Researcher: What is the target, and where on it does the binder sit?

Modeller: It is a transcriptional regulator of the HxlR family from Bacteroidota, possibly a single domain of the full protein. HxlR proteins are bacterial DNA-binding regulators. The site is mostly helical: Ile46, Thr49, Phe50, Asp61, Lys104, Asp107, Pro108, Ile110, Gln111 and Tyr114 lie in helices, Lys98 in a strand, and Gly51 and Lys53 in loops. It therefore offers a greasy surface, centred on Phe50, Ile110 and Tyr114, with charges around it.

Researcher: The binder is a nanobody, numbered sequentially along its chain. These are the starting sequences.
Target: MQKTPVFLVEEEETQVHTTDSCLAAMKAVQDSLYVLNGKWKLPIIISLTFGNKRFTEIARDIPRITDRMLSKELQELELNMLVERIQDEASPSITRYKLTAYGKTLDPAIQELYKWGINHREKIKEE
Starting nanobody: EVQLVESGGGLVQAGGSLGLSCSASGLTSNFPLSGWYRQAPGKQREFVARINFLGITEYADTVKGRFTISRDNAKNTVYLQMNSLKPEDTAVYYCSSRDSSDRDYWGQGTLVTVSS

The predicted pose of the binder on its target:
């Protein structure tokens, strides 16, 4: 039983946690956004939904990403346990990347973002 | 108990078109990744096309622009439309699907023969 770093978890004078519940929900959404931030992380995750890939194969899937940016983004995705490195069986000196089992738990969220984005783009076109 | 069944194979003249389908049955439906592979006589099985749960597709370079993969989630069916067929496309075509646990399922294959 450890105190959490959650901003508003207090033992004294807590009511039905209405304010704490709202702040916890905001933090949870914020944590998701920090993990998936920028324009490259979701495209990288989507590329890896096709199976494990070499660095160059991922780069080819994502127009305009630089090698420096891809390297940085993969490192951050690994840090958040969404992606892992494995060795290429045919060429052990070559690294391949894959989604972890935890990384695959993002699939429903990505699908909902995809659906919303399609609908949003259609709405913008109406103007 | 998941079974994948391909259909639509046959004999077609070069330049022609052919559509393949792959129906999934069993308790599992809506695989996050599905695709087509092919194996010509005396050669290794090779990737042709695949489609993820968002409907985003990938193609082998040798078929890009000529083949189109699609799927109907309501019918648990994956399709491969093959246009501008060449004799080099002659092979047994296999449907494949991968579930969330990275288990692969394969159909028995359907033969496509492209004659000159």
């Amino acid at each position: 039983m450890q105190k959490t770093p959650v901003f508003l978890v207090e033992e004294e004078e807590t009511q039905v946690h209405t304010t704490d519940s709202c702040l916890a929900a905001m933090k949870a959404v914020q944590d998701s956004l920090y993990v998936l931030n920028g324009k490259w992380k979701l495209p990288i995750i989507i590329s890896l939904t096709f199976g494990n890939k070499r660095f160059t194969e991922i780069a080819r899937d994502i127009p305009r990403i630089t090698d420096r940016m891809l390297s940085k983004e993969l490192q951050e995705l690994e840090l958040n346990m969404l992606v892992e490195r494995i060795q290429d069986e045919a060429s052990p000196s070559i690294t391949r990347y894959k989604l972890t089992a935890y990384g695959k738990t993002l699939d429903p969220a990505i699908q909902e973002l995809y659906k919303w984005g399609i609908n949003h783009r259609e709405k913008i076109k109406e103007e | 108990e998941v079974q994948l069944v391909e259909s639509g194979g046959g004999l077609v003249q070069a330049g022609g078109s052919l559509g393949l389908s792959c129906s999934a049955s069993g308790l599992t439906s809506n695989f996050p990744l599905s695709g087509w592979y092919r194996q010509a006589p005396g050669k290794q099985r090779e990737f042709v096309a695949r489609i993820n749960f968002l409907g985003i597709t990938e193609y082998a370079d040798t078929v890009k622009g000529r083949f189109t993969i699609s799927r109907d989630n309501a019918k648990n069916t994956v399709y491969l439309q093959m246009n501008s067929l060449k004799p080099e496309d002659t092979a047994v075509y296999y449907c494949s699907s991968r579930d969330s646990s990275d288990r692969d399922y394969w159909g028995q294959g359907t033969l496509v023969t492209v004659s000159s």

Modeller: In that starting design, CDR2 does most of the work. Everything discussed here, structures and outcomes alike, is computed from predicted complexes and their interfaces, not measured at the bench.

Researcher: With the starting design as the reference, take Asn52Leu + Leu54Thr + Glu58Val, all in CDR2. Asn52 hydrogen-bonds to target Thr49 and packs against Phe50. Leu54 covers Ile46, Ile110, Gln111 and Tyr114, with a backbone hydrogen bond to Tyr114. Glu58 lies on Phe50 and forms a salt bridge with Lys53, though Asp61 is close by.

Modeller: The calculation strongly disfavors this design, so the reference stays. The model settles on no dependable pose, so new contacts can't be read. One plausible factor is the loss of Glu58's negative charge beside Lys53, but the three substitutions can't be separated.

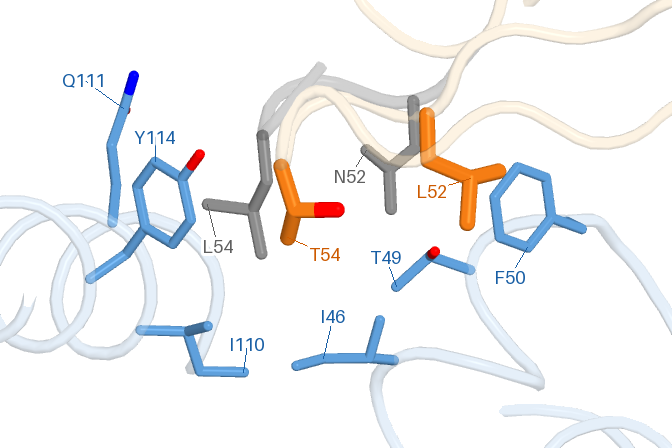
Close-up of Leu54Thr and Asn52Leu laid onto the earlier design's pose, with the old side chains gray, the new ones orange, and target residues including Thr49, Phe50 and Tyr114 blue. These views use one predicted model apiece and draw its polar contacts as dashes; only those that persist from model to model count as bonds in the text.

Researcher: What about Asn52Val + Phe53Trp + Leu54Val? Phe53 packs against target Thr49, Asp107, Ile110 and Gln111; Asn52 and Leu54 have the contacts already described.

Modeller: It underperforms the reference by a wide margin in silico and is dropped. Again the predicted placement is too uncertain to interpret. Valine at 52 can't replace asparagine's side-chain hydrogen bond to Thr49, which may contribute.

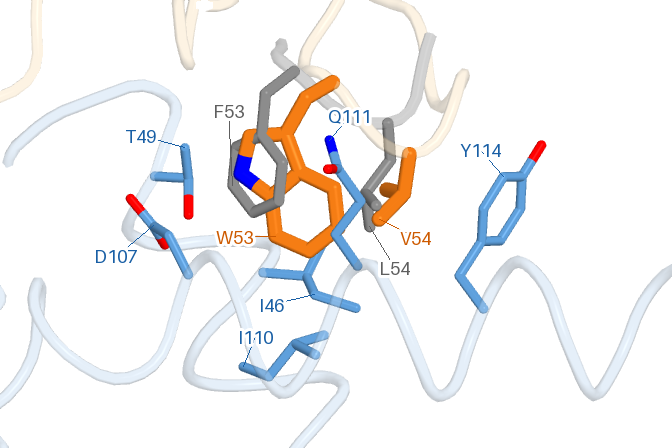
Close-up of Leu54Val and Phe53Trp, with target residues including Ile46, Asp107, Ile110 and Tyr114.

Researcher: Next is Arg50Val + Phe53Tyr + Asp102Ser. Arg50, in CDR2, hydrogen-bonds to the backbone of target Phe50 and packs on its ring, but sits near the like-charged Lys53. Asp102, in CDR3, forms salt bridges with Lys98 and Lys104. Phe53 is as before.

Modeller: This design is less likely to bind than the reference, by the model, though the drop is smaller than in the previous two. The reference is unchanged. No trustworthy pose emerges. Serine has no charge to offer the two lysines, which could explain part of the loss.

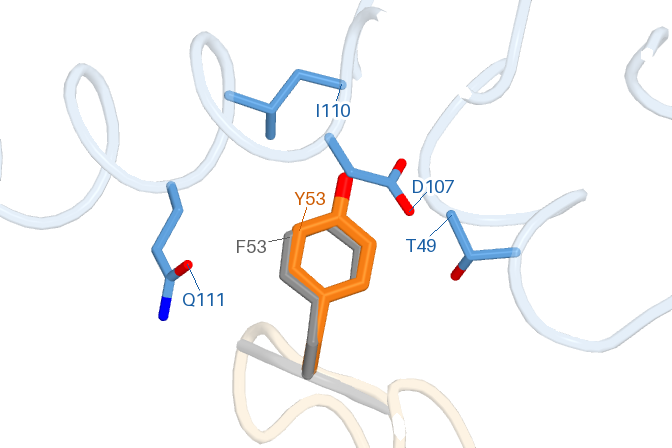
Close-up of Phe53Tyr laid onto the earlier design's pose, with target residues Thr49, Asp107, Ile110 and Gln111.

Researcher: Now a single substitution, Ser100Glu in CDR3. Ser100 only just reaches target Lys104.

Modeller: It is predicted to be harmless: the two designs come out about level, and the reference is kept. Glu100 makes no lasting contact with the target, which suits so small an effect.

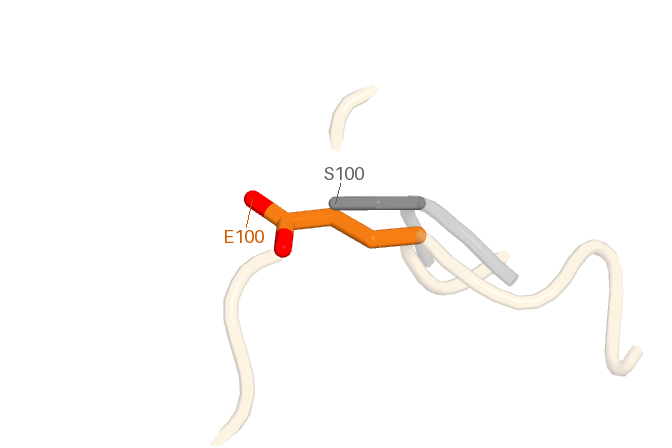
Close-up of Ser100Glu, where no target residue is close enough to be drawn.

Researcher: Then Leu33Met + Phe53Met + Glu58Asp. Leu33, in CDR1, packs on target Phe50; Phe53 and Glu58 still hold their original contacts.

Modeller: The model rates this trio as far less likely to bind, and the reference stands. The pose is unreliable, so the cause stays open. Methionine at 53 does give up an aromatic ring, and aspartate at 58 is a shorter acid, but neither effect is isolated.

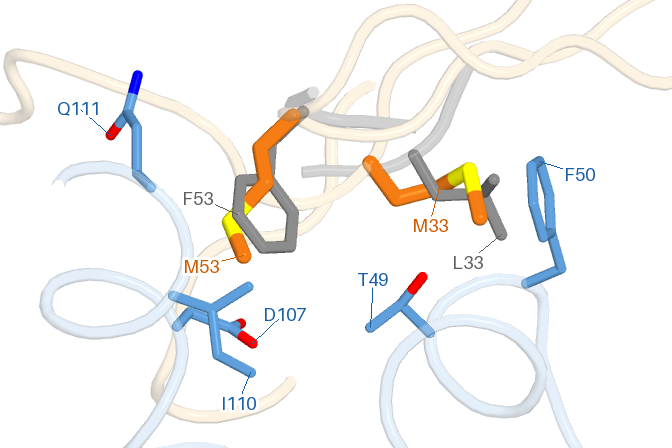
Close-up of Phe53Met and Leu33Met, with target residues including Phe50, Asp107 and Ile110.

Researcher: And Leu33Gln + Phe53Trp + Glu58Asp, at the same three positions?

Modeller: Predicted to be very harmful, so it isn't carried forward. The model can't place the interface with confidence here either. Glutamine is a polar replacement for a leucine that faces the greasy Phe50, a likely but unproven contributor.

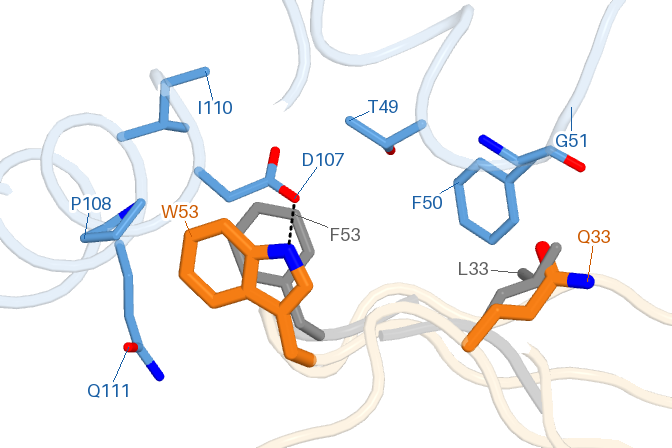
Close-up of Phe53Trp and Leu33Gln, with target residues including Phe50, Asp107, Pro108 and Ile110.

Researcher: Consider Ile51Val + Asn52Ile + Glu58Ile. Ile51 makes only marginal contact with target Phe50, while Asn52 has its hydrogen bond to Thr49 and Glu58 its salt bridge to Lys53.

Modeller: The calculation comes down heavily against it, and the reference remains the starting design. There is no confident arrangement to inspect. Isoleucine can supply neither the hydrogen bond at 52 nor the charge at 58, so lost polar pairing is a reasonable inference.

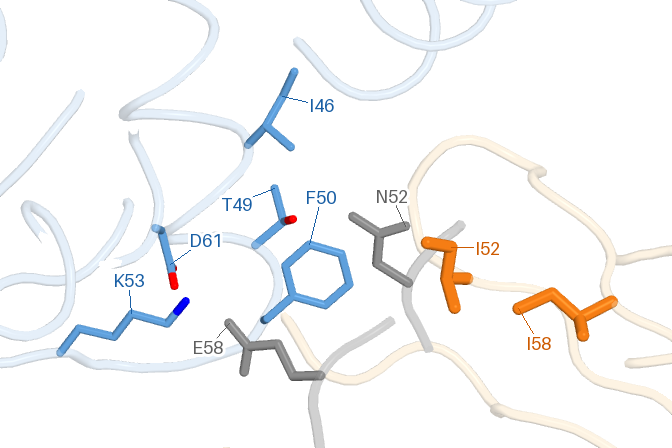
Close-up of Asn52Ile and Glu58Ile, with target residues including Thr49, Phe50, Lys53 and Asp61.

Researcher: Next, Phe31Tyr + Arg50Ser + Ser100Glu. Phe31, in CDR1, has no lasting target contact. Arg50 bonds to the backbone of Phe50 but lies near Lys53, and Ser100 just reaches Lys104.

Modeller: This design outperforms the reference in silico and becomes the new reference. Tyr31 now packs on target Asp107, Pro108 and Gln111. Ser50 barely meets Phe50, and Glu100 gains a backbone hydrogen bond to Lys104. Removing arginine's positive charge from beside Lys53 may help, but the gain belongs to the set; Ser100Glu alone made little difference earlier.

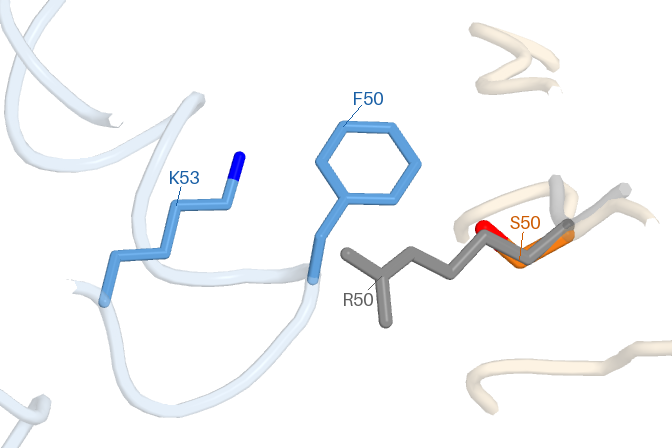
Close-up of Arg50Ser, with target residues Phe50 and Lys53.

Researcher: On that new reference, try Ile56Leu in CDR2. Ile56 packs on target Phe50.

Modeller: The calculation favors it clearly, so Leu56 joins Tyr31, Ser50 and Glu100 in the reference. Leu56 still packs on Phe50, so the listed contacts don't explain the gain. Leucine has the same size and greasiness in a different shape, which may simply fit better.

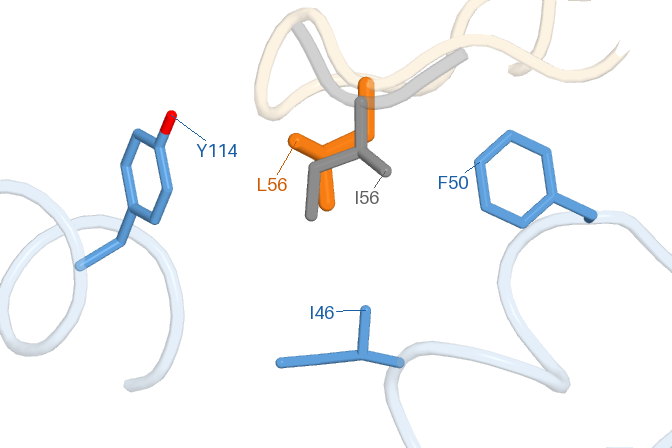
Close-up of Ile56Leu, with target residues Ile46, Phe50 and Tyr114.

Researcher: Now Tyr31Asn + Phe53Trp + Thr57Tyr. In the present reference, Tyr31 packs on target Asp107 and Pro108, Phe53 on Thr49, Asp107, Ile110 and Gln111, and Thr57 only grazes Phe50.

Modeller: It is much less likely to bind, by the model, and the reference holds. Asn31 loses its target contacts, Trp53 no longer packs on Ile110, and Tyr57 still only grazes Phe50. Losing the aromatic ring at 31 is one probable cost, though the substitutions came together.

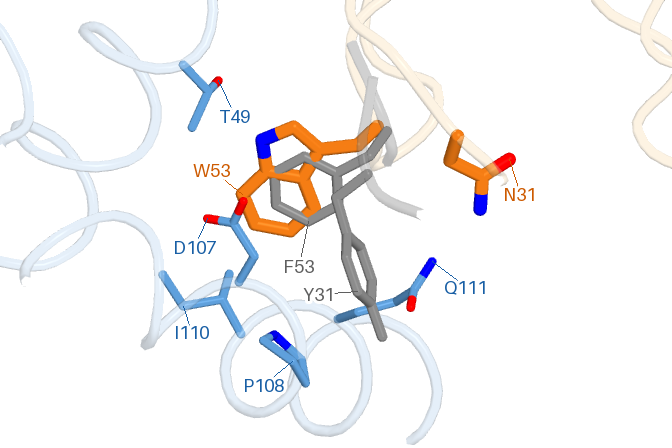
Close-up of Phe53Trp and Tyr31Asn, with target residues including Thr49, Asp107, Pro108 and Ile110.

Researcher: What of Tyr31His + Phe53Gln + Leu54Asn? Leu54 packs on target Ile46, Ile110, Gln111 and Tyr114; Tyr31 and Phe53 are as just described.

Modeller: In silico it falls far behind, and the reference is retained. His31 has no steady contact. Gln53 hydrogen-bonds to Asp107 and packs there, while Asn54 keeps only Gln111. Elsewhere, Asn52 gains packing on Thr49 and Leu56 on Tyr114. The likely problem is polar side chains where the target is greasy, around Ile46 and Ile110.

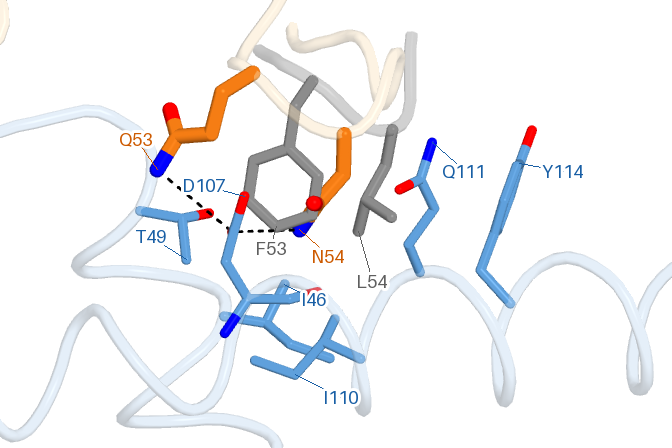
Close-up of Leu54Asn and Phe53Gln, with target residues including Ile46, Asp107, Ile110 and Tyr114.

Researcher: Take Tyr31Phe by itself, then. It removes only the hydroxyl from a residue that packs on target Asp107 and Pro108.

Modeller: The substitution is predicted to be harmful, though not drastically so, and Tyr31 stays. Phe31 has no steady target contact, and the neighboring Phe53 loses its packing on Ile110. Since the ring is kept, the hydroxyl seems to matter, perhaps by suiting the polar surroundings near Asp107.

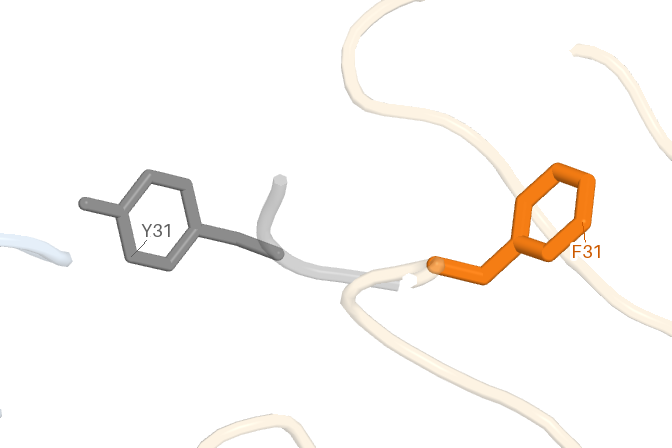
Close-up of Tyr31Phe, with the old binder laid onto the new pose and no target residue close enough to be drawn.

Researcher: Another single one: Leu56Asn. Leu56 packs on target Phe50.

Modeller: The calculation disfavors it strongly, and the reference keeps Leu56. Asn56 still packs on Phe50, so the contact survives but its character changes. A polar amide is probably a poor partner for that aromatic ring.

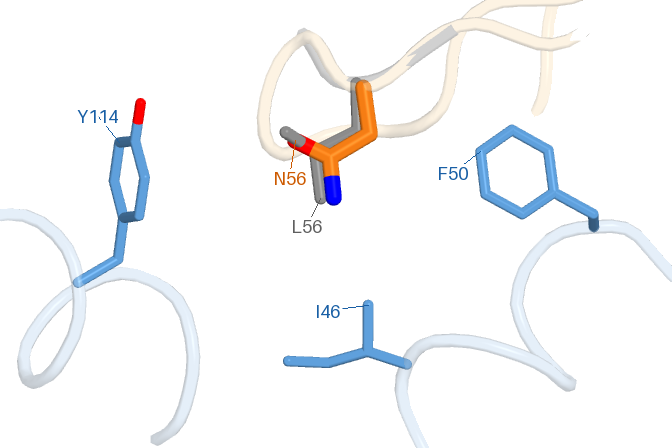
Close-up of Leu56Asn, with target residues Ile46, Phe50 and Tyr114.

Researcher: Next is Tyr31Val + Phe53Trp + Glu100His. Tyr31 and Phe53 have their usual contacts, and Glu100 now only approaches target Lys104.

Modeller: It underperforms badly in silico, leaving the reference unchanged. Trp53 keeps all four of phenylalanine's contacts, but Val31 has none that last, and Leu54 loses Ile46 and Ile110. His100 still only approaches Lys104. The lost packing probably matters, though its cause can't be assigned to one substitution.

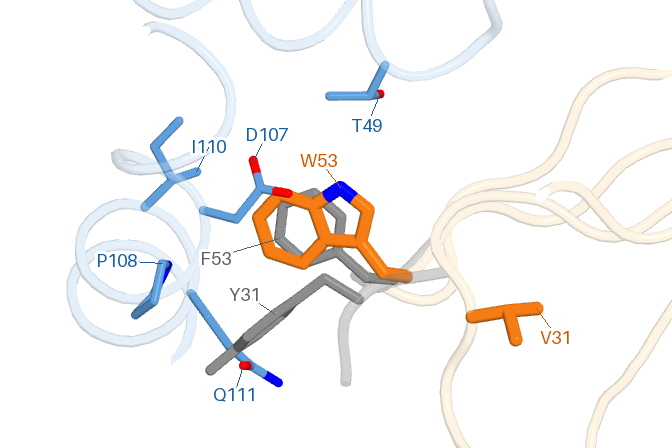
Close-up of Phe53Trp and Tyr31Val, with target residues including Thr49, Asp107, Pro108 and Ile110.

Researcher: And Leu56Val + Thr57Lys + Glu100Met? Leu56 packs on target Phe50, Thr57 grazes it, and Glu100 is near Lys104.

Modeller: By the model, this is far less likely to bind, so nothing is carried forward. Val56 still packs on Phe50, Lys57 still grazes it, and Met100 comes near Lys104 and Thr105. Tyr31 even gains Gln111. These contacts don't explain so large a drop.

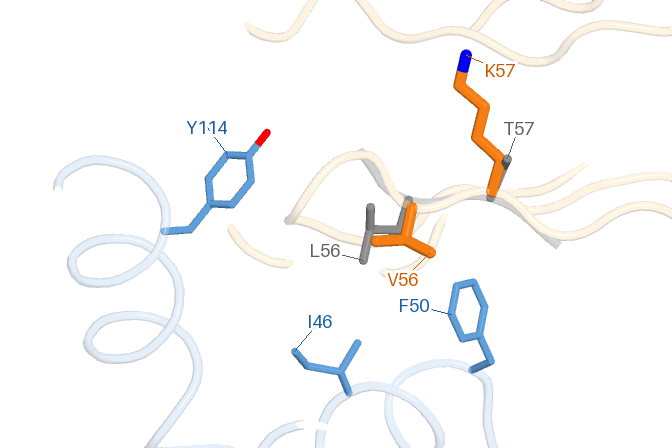
Close-up of Leu56Val and Thr57Lys, with target residues Ile46, Phe50 and Tyr114.

Researcher: Then Thr57Ile + Glu100Asp + Asp102Arg. Asp102 forms salt bridges with target Lys98 and Lys104; the other two make only slight contact.

Modeller: Predicted to be severely harmful, and the reference stays. Arg102 packs on Thr100 and Ala101 and hydrogen-bonds to the backbone of Leu99, but it sits near like-charged Lys98. Asp100 is near like-charged Asp107, and Ile57 still only grazes Phe50. Tyr31 gains Gln111 while Phe53 loses Thr49. Swapping attraction for repulsion at 102 is the likeliest single reason.

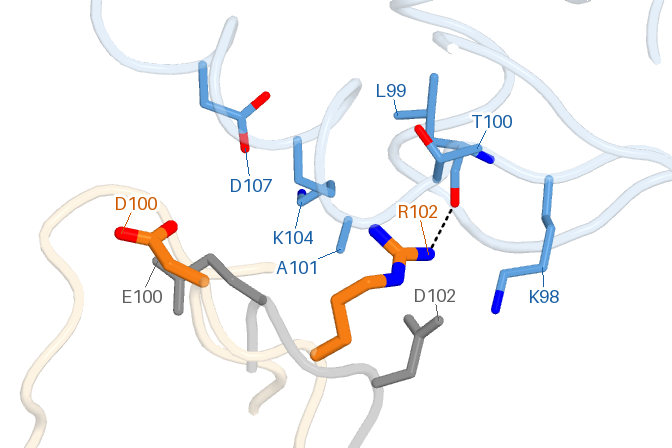
Close-up of Asp102Arg and Glu100Asp, with target residues including Lys98, Leu99, Lys104 and Asp107.

Researcher: Glu100Pro alone? Glu100 sits near target Lys104 without firm contact.

Modeller: The calculation disfavors it, by a moderate margin, and Glu100 remains. Pro100 does make a backbone hydrogen bond to Lys104, but Tyr31 stops packing on Asp107 and Pro108. That loss may outweigh the new bond.

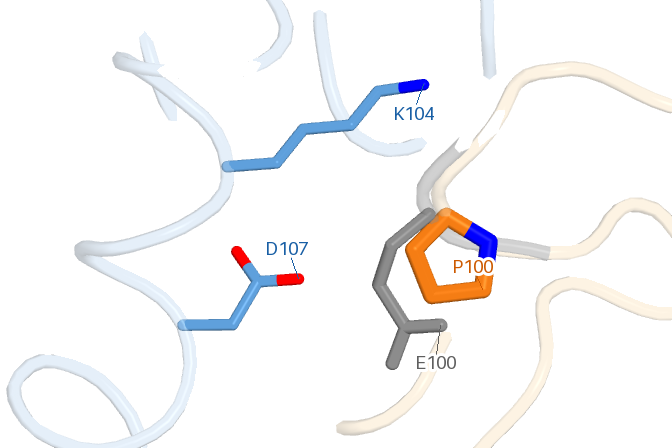
Close-up of Glu100Pro, with target residues Lys104 and Asp107.

Researcher: And Glu58Tyr alone? Glu58 packs on target Phe50 and forms a salt bridge with Lys53, with Asp61 nearby.

Modeller: It is far less likely to bind than the reference, by the model, and is set aside. Tyr58 packs on both Phe50 and Lys53, but the salt bridge is gone. The negative charge seems to be worth more here than extra aromatic surface.

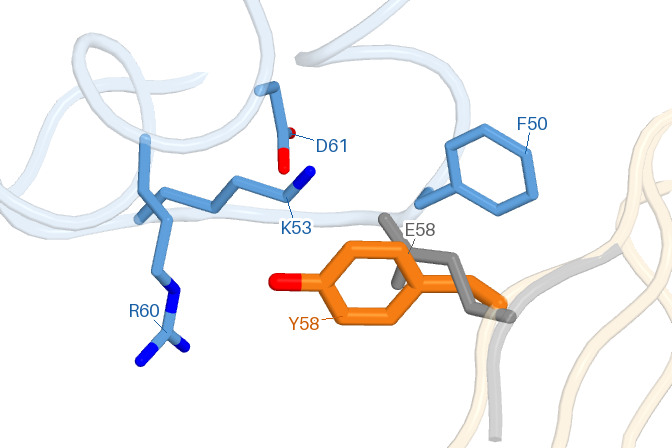
Close-up of Glu58Tyr, with target residues Phe50, Lys53, Arg60 and Asp61.

Researcher: Which design is the overall best, then?

Modeller: The reference from Ile56Leu. It differs from the start by Phe31Tyr + Arg50Ser + Ile56Leu + Ser100Glu, and the calculation favors it over the start by a wide margin, with a confidently predicted interface.
Best nanobody: EVQLVESGGGLVQAGGSLGLSCSASGLTSNYPLSGWYRQAPGKQREFVASINFLGLTEYADTVKGRFTISRDNAKNTVYLQMNSLKPEDTAVYYCSSRDESDRDYWGQGTLVTVSS

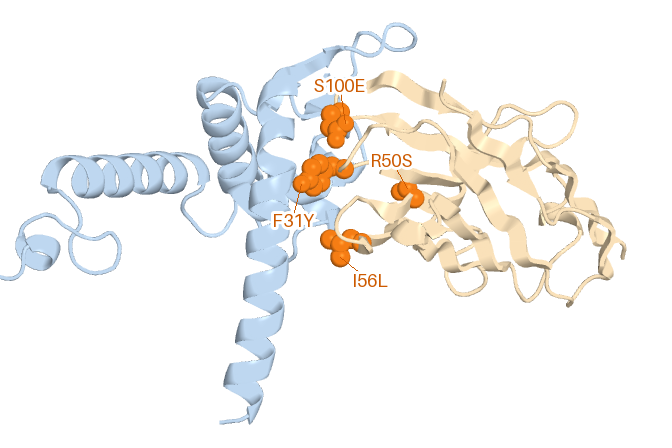
The whole final complex, with the target pale blue, the binder pale orange, and the side chains that differ from the start shown as orange spheres.

Researcher: What does this target want from a binder?

Modeller: The predictions favor a greasy CDR2 flanked by well-placed acids. At 56, leucine is preferred over isoleucine, and asparagine is strongly disfavored; valine was tried only in a failing set. Phe53 and Leu54 cover the patch around Ile110, and no set that changed either one scored well. Leu33 on Phe50 and Asn52, with its hydrogen bond to Thr49, look worth keeping too, but they were never changed alone.

Researcher: And the charged and polar positions?

Modeller: Keep Glu58 opposite Lys53: tyrosine alone is strongly disfavored there, while aspartate was never isolated. Keep an acid at 102 facing Lys98 and Lys104; serine and arginine both appeared in disfavored sets. At 31, tyrosine beats phenylalanine in the direct comparison. Serine at 50 came in with a favorable set, so its own share is unknown.

Researcher: What should a designer avoid?

Modeller: By these predictions, avoid polar side chains against Phe50 and Ile110, positive charge near Lys98, and proline at 100, where serine and glutamate scored about level in the starting design. Thr57 is unresolved, because it changed only alongside other residues. And contact counts alone mislead: several disfavored designs kept or gained contacts, so the kind of side chain matters as much as its reach.